# Reshaping a nanobody against a Uma2 family endonuclease

The target was a Uma2 family endonuclease from a Bryobacterales bacterium.

Target sequence: MVMSSTTLVPVEEYLRYSEKPNCEYKDGVVYPKAMPAKFHSIIQSALLMLLRAQGVRPLPELTVRISATKYLVPDVVVASRFPGPYPTEPVQLCCEILSPEDRLVAMLGKCEEYHAWGVPFCWVIDPVKRTAWEYHSGLEPLRVATDLRAGELAVNLEELFSELDSGPI

Starting nanobody, numbered sequentially along the chain: EVQLQESGGGLVQAGGSLRLSCAASGSISSDDDMGWYRQAPGKQREVVAVIDGDGDIWYVDSVKGRFTISRDNAKNTVYLQMNSLKPEDTAVYYCNVDRRGGRGSDEWGKGTLVTVSS

Here is the predicted structure of the unmutated complex.
């Protein structure tokens, strides 16, 4: 269950929140992000490692300004460069990793917001169900069985999800 | 681990309606995601509709306003009500249930054929 505030908050007040970083902002409404669970963190860590191995520098939990009144926080982003403290130009890939409070349909909707901003590639990963989706701009969501792809980037799902079964974590 | 059985397909005239059902062999949790997919001859399987554990729904644009997905957890069943059918809706329809601890269905059932005549 995702809780959101019904009280409107000016964007300038949102930007001064001392208890970020667990909030997003859309048109006057502050949305808390779900608290990451262990499986979310394991997958996020593994995803960063697998992407770095392909010669890109992914960043976790970077706030992006998709419009004057919309600040979202993708779990992982990939771009060729990250000017300023918060990107205001579209990144290449946004990845969303579900925590227990998150729901698939909400995450697909978040990908559509990234597409409207100009992001060409989105991934949605559910560590608990061990499912993954490619949702790329101009295409329908695709539930993938073997690899997550974004242009030349590829992450093997067996390799990614095997981190959930590794050792004493 | 969950076996799925689709039913309700058939031949229907354009503009007509069909209701598909998908019975699951095990209990469906309120946290499970469920969906309908279709595959037309010579095309890739595409998502038609997804209903998540909160009951929120996503539809592919080509079916919005015409198709309705629903779930009955007490009967372990997901439904697809298809109205205003068009010839381009002709396909084999498959359902899927993604569960905690599973990988969803890697094995698709035989599906149920929907043929829409013009």
């Amino acid at each position: 269950m995702v809780m959101s505030s019904t009280t409107l908050v000016p964007v300038e007040e949102y930007l001064r929140y001392s208890e970020k970083p667990n909030c997003e902002y859309k048109d006057g409404v502050v949305y808390p992000k779900a608290m990451p669970a262990k499986f979310h963190s394991i997958i996020q860590s593994a995803l960063l490692m697998l992407l770095r191995a392909q010669g890109v520098r992914p960043l976790p939990e970077l706030t992006v300004r998709i419009s004057a009144t919309k600040y979202l926080v993708p779990d992982v982003v990939v771009a060729s460069r990250f000017p300023g403290p918060y990107p205001t130009e579209p990144v290449q890939l946004c990845c969303e990793i579900l925590s227990p409070e998150d729901r698939l349909v909400a995450m697909l909707g978040k990908c559509e917001e990234y597409h409207a901003w100009g992001v060409p590639f989105c991934w949605v990963i559910d560590p608990v169900k061990r499912t993954a989706w490619e949702y790329h701009s101009g295409l329908e969501p695709l539930r993938v069985a073997t690899d997550l792809r974004a242009g030349e980037l590829a992450v093997n799902l067996e390799e990614l999800f095997s981190e959930l079964d590794s050792g004493p974590i | 681990e969950v076996q799925l059985q689709e039913s309700g397909g058939g031949l229907v005239q354009a503009g007509g309606s069909l209701r598909l059902s998908c019975a699951a062999s095990g209990s469906i949790s309120s946290d499970d995601d469920m969906g309908w997919y279709r595959q037309a001859p010579g095309k890739q399987r595409e998502v038609v509709a997804v209903i998540d554990g909160d009951g929120d729904i996503w539809y592919v644009d080509s079916v919005k306003g015409r198709f309705t997905i629903s779930r009955d957890n007490a009967k372990n069943t997901v439904y697809l009500q298809m109205n205003s059918l068009k010839p381009e809706d002709t396909a084999v329809y498959y359902c899927n249930v993604d569960r905690r601890g599973g990988r969803g269905s890697d094995e698709w059932g035989k599906g149920t054929l929907v043929t829409v005549s013009s």

Every structure and outcome here was computed, so each verdict reflects a prediction and not a laboratory measurement.

## CDR1 and CDR2 at the target helix

The first variant paired D33E in CDR1 with D56Y in CDR2 and ranked far worse than the starting design, the initial baseline. Binder D33 had rested against target L104 and K129, near the like-charged D126, while D56 lay against target V105. The variant could not be placed reliably on the target, leaving the blame unassigned.

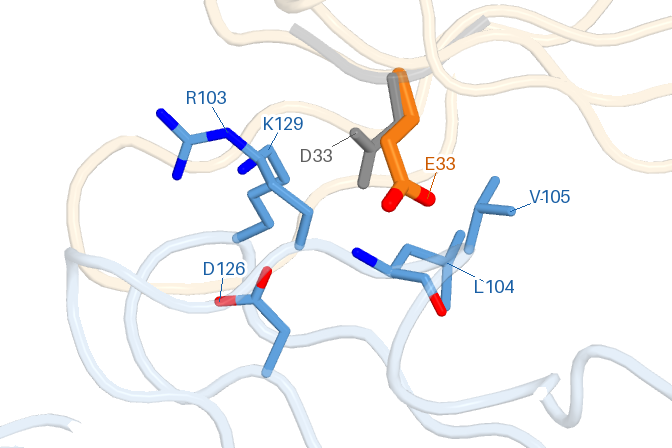
D33E is overlaid on the baseline pose, with the old side chain gray, the new one orange, and target R103, L104, V105, D126 and K129 blue. Dashes in these pictures mark polar contacts in a single prediction; the text counts only contacts that most of the models share.

Combining D56N, I57A and W58Y in CDR2 with S105G in CDR3 brought a large predicted loss. Binder W58 had covered target V105, L108 and P141 and hydrogen-bonded to E112. A smaller tyrosine might have fitted that mostly hydrophobic patch less well, but four swaps and an uncertain pose left this a guess.

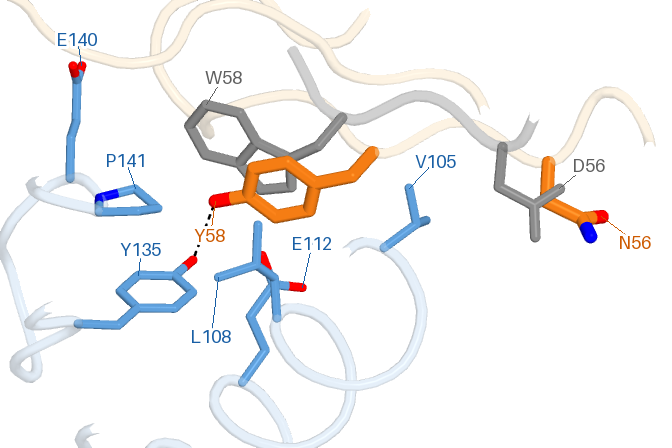
W58Y and D56N are shown with target V105, L108, E112 and P141.

I57L alone came out far behind in the prediction. Binder I57 had only grazed target V105, yet moving its side-chain branch left no dependable pose. So light a contact did not explain the loss.

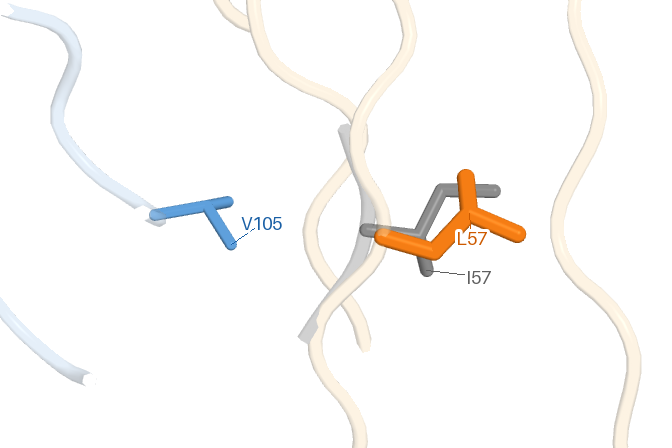
I57L is shown beside target V105.

## CDR3 and the target loops

On its own, S105G was expected to hurt badly. The binder's serine had just brushed target R143, and the glycine variant had no clear placement. Extra flexibility in CDR3 was one possible cause.

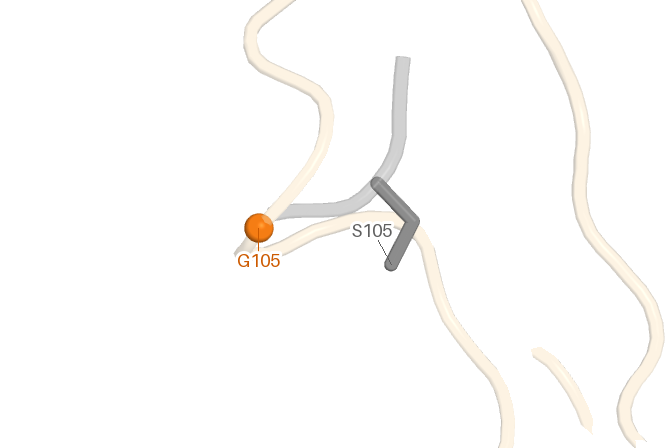
S105G is overlaid on the baseline pose, with no target residue close enough to draw.

With G102Q, also in CDR3, the modelled interaction got much weaker. Binder G102 had skimmed target V128, K129 and R130, and the variant's pose was unreliable. A long polar side chain may have disturbed the loop there.

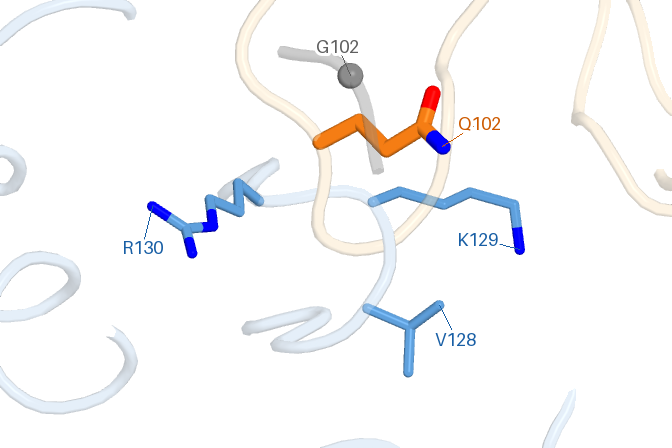
G102Q is overlaid on the baseline pose near target V128, K129 and R130.

The CDR3 charge reversal R99E ranked far worse. Binder R99 had made only glancing contact with target V128 and K129. A glutamate might seem a natural partner for that lysine, but no trustworthy pose emerged to support the pairing.

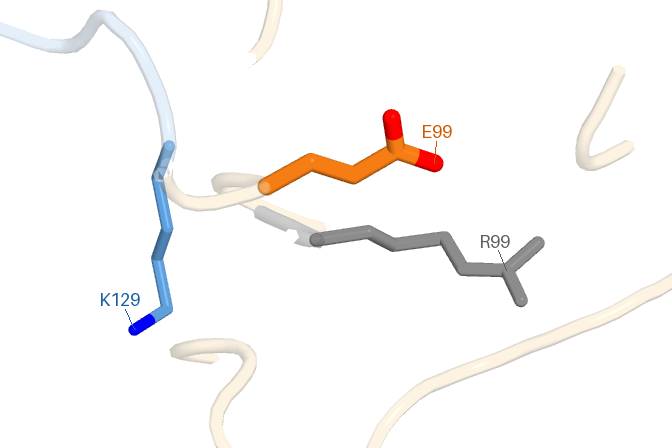
R99E is overlaid on the baseline pose beside target K129.

G102P came out behind, though by less than glutamine had. Proline restricts the backbone and may have reshaped the binder's loop beside target V128 to R130, but the pose was too uncertain to tell. The starting design remained the baseline.

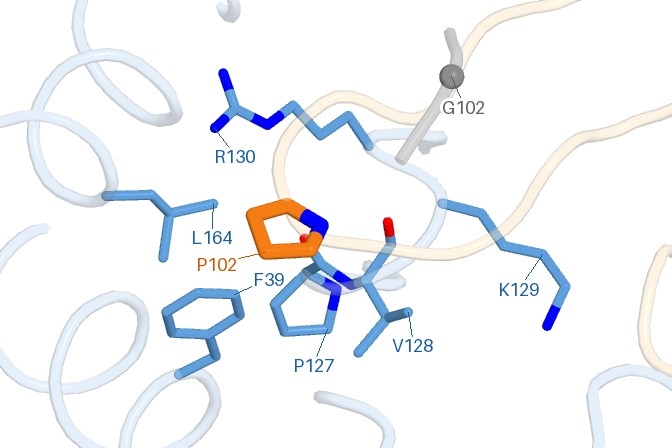
G102P is overlaid on the baseline pose near target P127, V128, K129 and R130.

## CDR1 and CDR3 around target R103 and K129

D33E together with G104A in CDR3 gave a predicted gain and became the baseline. One carbon longer than aspartate, binder E33 lay against target R103 and L104 and hydrogen-bonded to the L104 backbone, no longer close to the negative D126. Binder position 104 traded a faint contact with target R143 for one with K129.

The whole pose shifted too. In the framework, binder Y37 gained a hydrogen bond to target W133 and contact with R143, and binder R38 formed a salt bridge with target E140. Binder V47, D52 and D54 each gave up a contact. Relief of charge repulsion plausibly helped, but neither swap was tested alone, and D33E had already lost alongside D56Y.

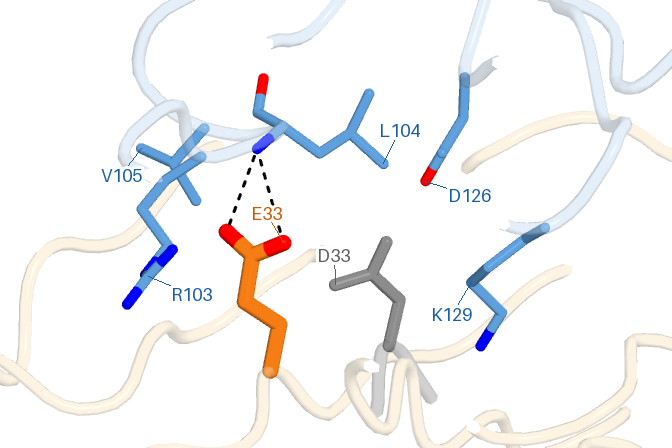
D33E is shown among target R103, L104, V105, D126 and K129.

Four CDR3 swaps, N96F, R99H, R100L and A104V, weakened the modelled interaction sharply. In the baseline, binder R99 made a backbone hydrogen bond to target K129, while binder R100 sat near the like-charged target R103. Any benefit from removing that repulsion was apparently outweighed in this more hydrophobic loop, and no reliable pose remained.

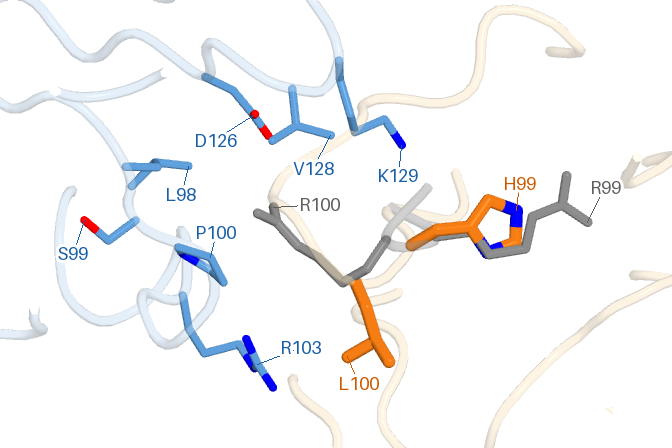
R100L and R99H are overlaid on the baseline pose near target R103, D126, V128 and K129.

## The CDR2 aromatic and its neighboring loops

The CDR2 pair I57T and W58F fell far behind in the prediction. Binder W58 had by now spread across target V105, L108, E112, Y135 and P141, still hydrogen-bonded to E112. Phenylalanine lacks the ring nitrogen for that bond, but with two swaps and no settled pose, the cause stayed open.

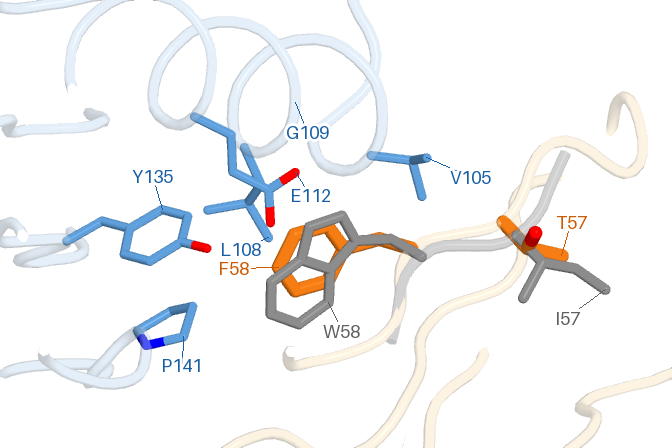
W58F and I57T are shown with target V105, L108, E112, Y135 and P141.

A variant carrying D31F and E33D in CDR1, plus I57A and W58Y, ranked far worse. It shortened the binder side chain that had reached the target's L104 backbone, shrank the aromatic, and removed a negative charge near target R103. Any of these could have contributed, and its placement was unresolved.

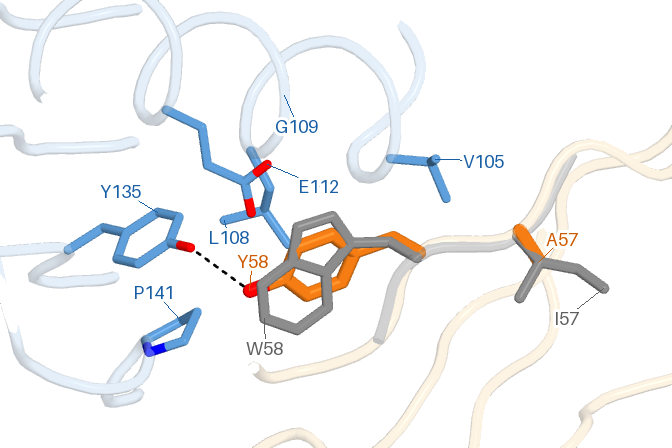
W58Y and I57A are shown with target V105, L108, E112, Y135 and P141.

Pairing W58F with S105K produced a large predicted loss. Binder S105 had no lasting contact with the target, so the tryptophan looked the likelier cause, although there was no credible pose to check that against.

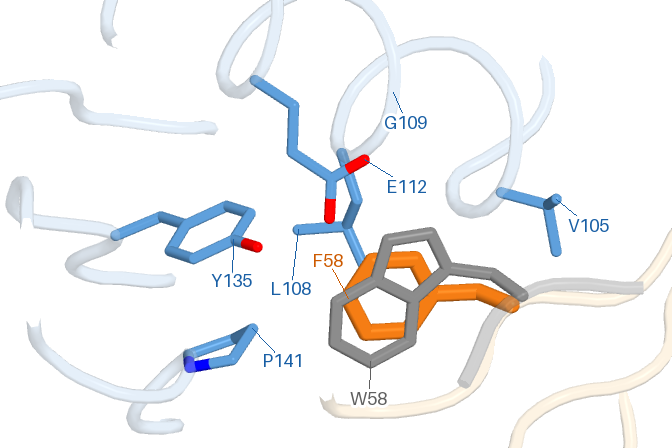
W58F is shown with target V105, L108, E112, Y135 and P141.

I57T with R103S, in the binder's CDR3, was expected to hurt greatly. Binder T57 still grazed target V105, and S103 made a backbone hydrogen bond to target K129 where the arginine had no regular partner. Binder D52 gained a salt bridge to target R103, while binder R38 lost its own to target E140. Binder Y37 left target R143 and gave up its hydrogen bond to W133, instead leaning on that ring alongside binder V47. This mixed exchange did not clearly account for the drop.

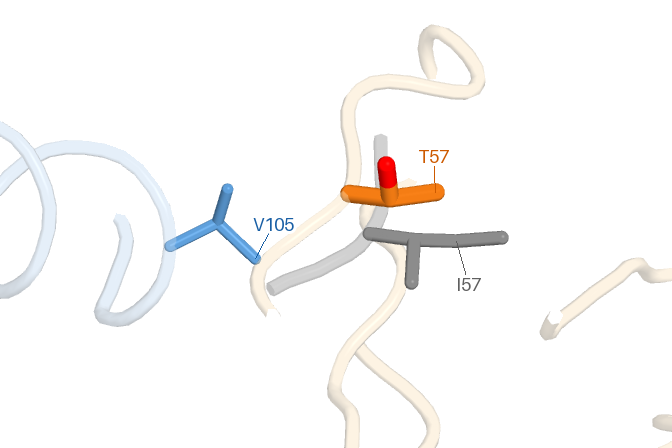
I57T is shown beside target V105.

S105K by itself ranked far worse. The binder's serine had no consistent target contact to lose, yet the pose became uncertain, suggesting an indirect effect on CDR3. W58F therefore could not be singled out for the earlier pair's loss.

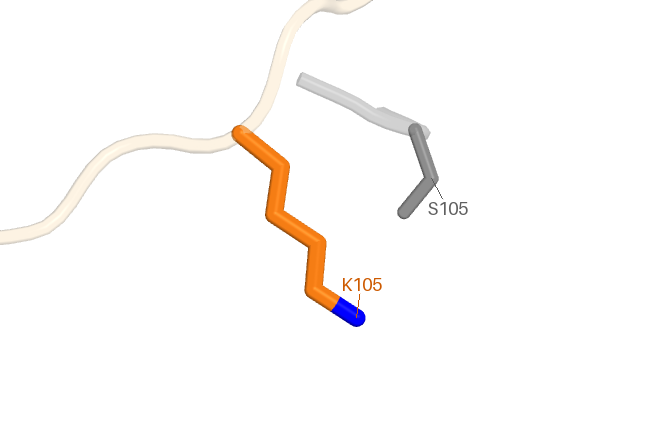
S105K is overlaid on the baseline pose, with no target residue near enough to draw.

Together, I57T, W58F, G102P and S105K came out ahead in the prediction, and all four entered the baseline. Binder F58 stayed against target L108, E112, Y135 and P141, though it lost V105 and the E112 hydrogen bond. Binder T57, P102 and K105 only brushed target V105, V128 and K129, respectively.

In the framework, binder S62 gained a backbone hydrogen bond to target E140. Binder Y37, R38 and V47 changed contacts just as in the losing I57T and R103S variant, so that rearrangement alone could not explain the gain. Each of the four swaps had previously lost, alone or in a pair. Their effects seemed to depend on one another, perhaps through loop shape.

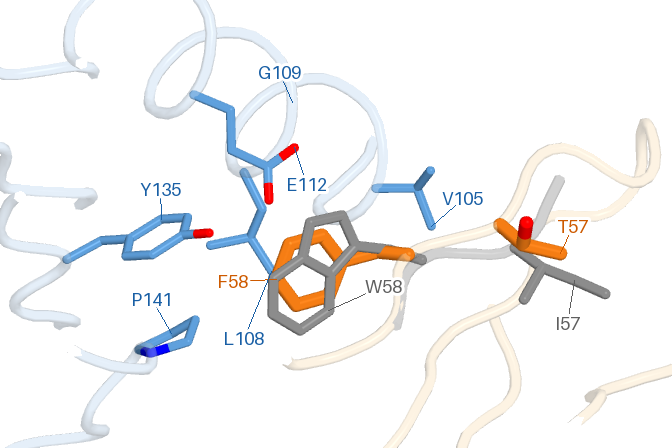
W58F and I57T are shown against target V105, L108, E112, Y135 and P141.

## Contacts with target V128, V105 and R103

A104F in CDR3 made the modelled interaction much weaker. Binder A104 had come to nestle against target V128, and phenylalanine left no convincing pose. The spot probably suited a small side chain, consistent with the earlier loss that included A104V.

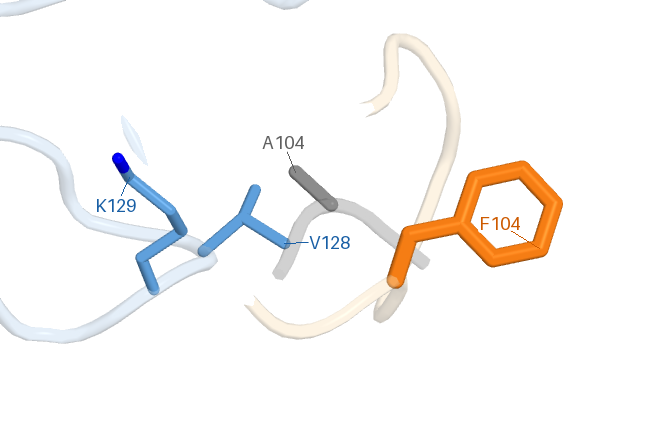
A104F is overlaid on the baseline pose near target V128 and K129.

D56N alone ranked better and joined the baseline. Both side chains made only slight contact with target V105, so the contacts did not explain the gain. Asparagine keeps aspartate's size without its charge, which may have eased repulsion within the acidic CDR2. Its earlier loss had come on another baseline and included S105G, which hurt by itself.

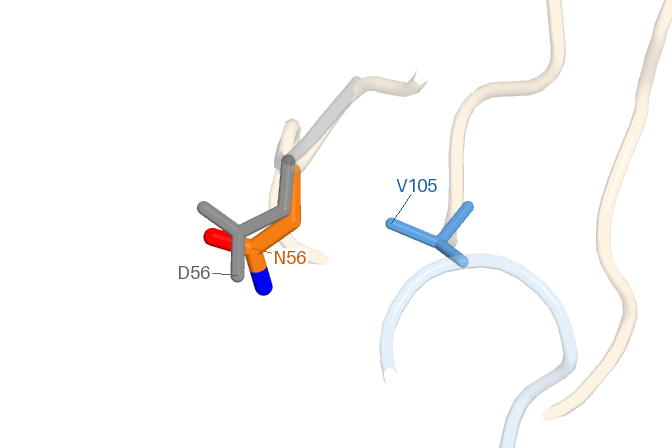
D56N is shown beside target V105.

D31L in CDR1 with Y59R in CDR2 left the prediction essentially unchanged, and the baseline stayed. Leucine gave up binder D31's salt bridge to target R103, while arginine lost binder Y59's faint contact with target E112. That bridge may have been dispensable, unless the swaps offset each other.

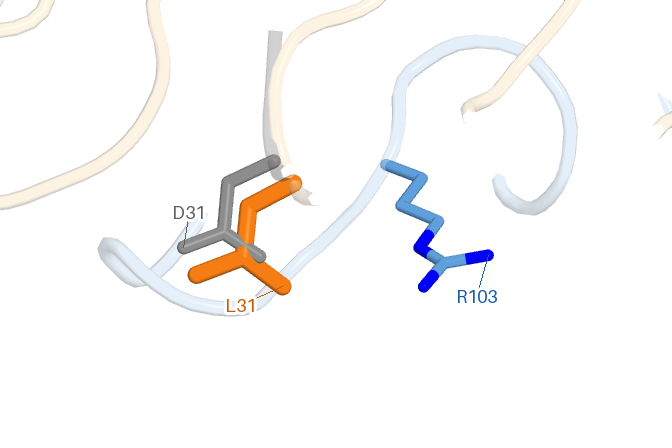
D31L is shown beside target R103.

## The whole interface

The best design carried D33E, D56N, I57T, W58F, G102P, G104A and S105K. It ranked far better than the start, with a confidently predicted interface.

Final sequence: EVQLQESGGGLVQAGGSLRLSCAASGSISSDDEMGWYRQAPGKQREVVAVIDGDGNTFYVDSVKGRFTISRDNAKNTVYLQMNSLKPEDTAVYYCNVDRRGPRAKDEWGKGTLVTVSS

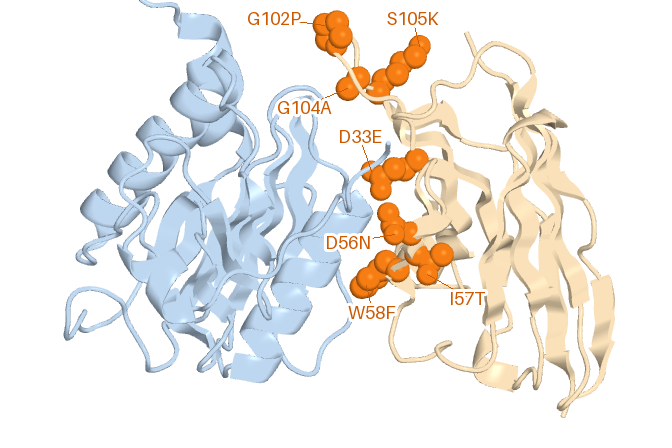
The final complex shows the target in pale blue and the binder in pale orange, with side chains changed from the start as orange spheres.

For this target, the predictions favored acidic binder residues around target R103. Binder D31, D52 and D54 formed salt bridges to it, while E33 reached the backbone of target L104 and V105. They also favored an aromatic at binder position 58 over target L108, Y135 and P141: tryptophan, or phenylalanine when accompanied by T57, P102 and K105. Nearby, neutral asparagine was preferred to aspartate at binder position 56.

The framework supplied hydrophobic surface, with binder Y37, V47 and V60 covering target W133 and P141. CDR3 supplied complementary charges, pairing binder D98 with target K129, R100 with target D126, and D106 with target K129 and R143, while the small A104 fitted against target V128.

The predictions argued against bulk at binder position 104, charge reversal at 99, and the isolated swaps tried at 57, 102 and 105. Those last three positions hardly met the target, yet changes there were favored only when made together and alongside W58F.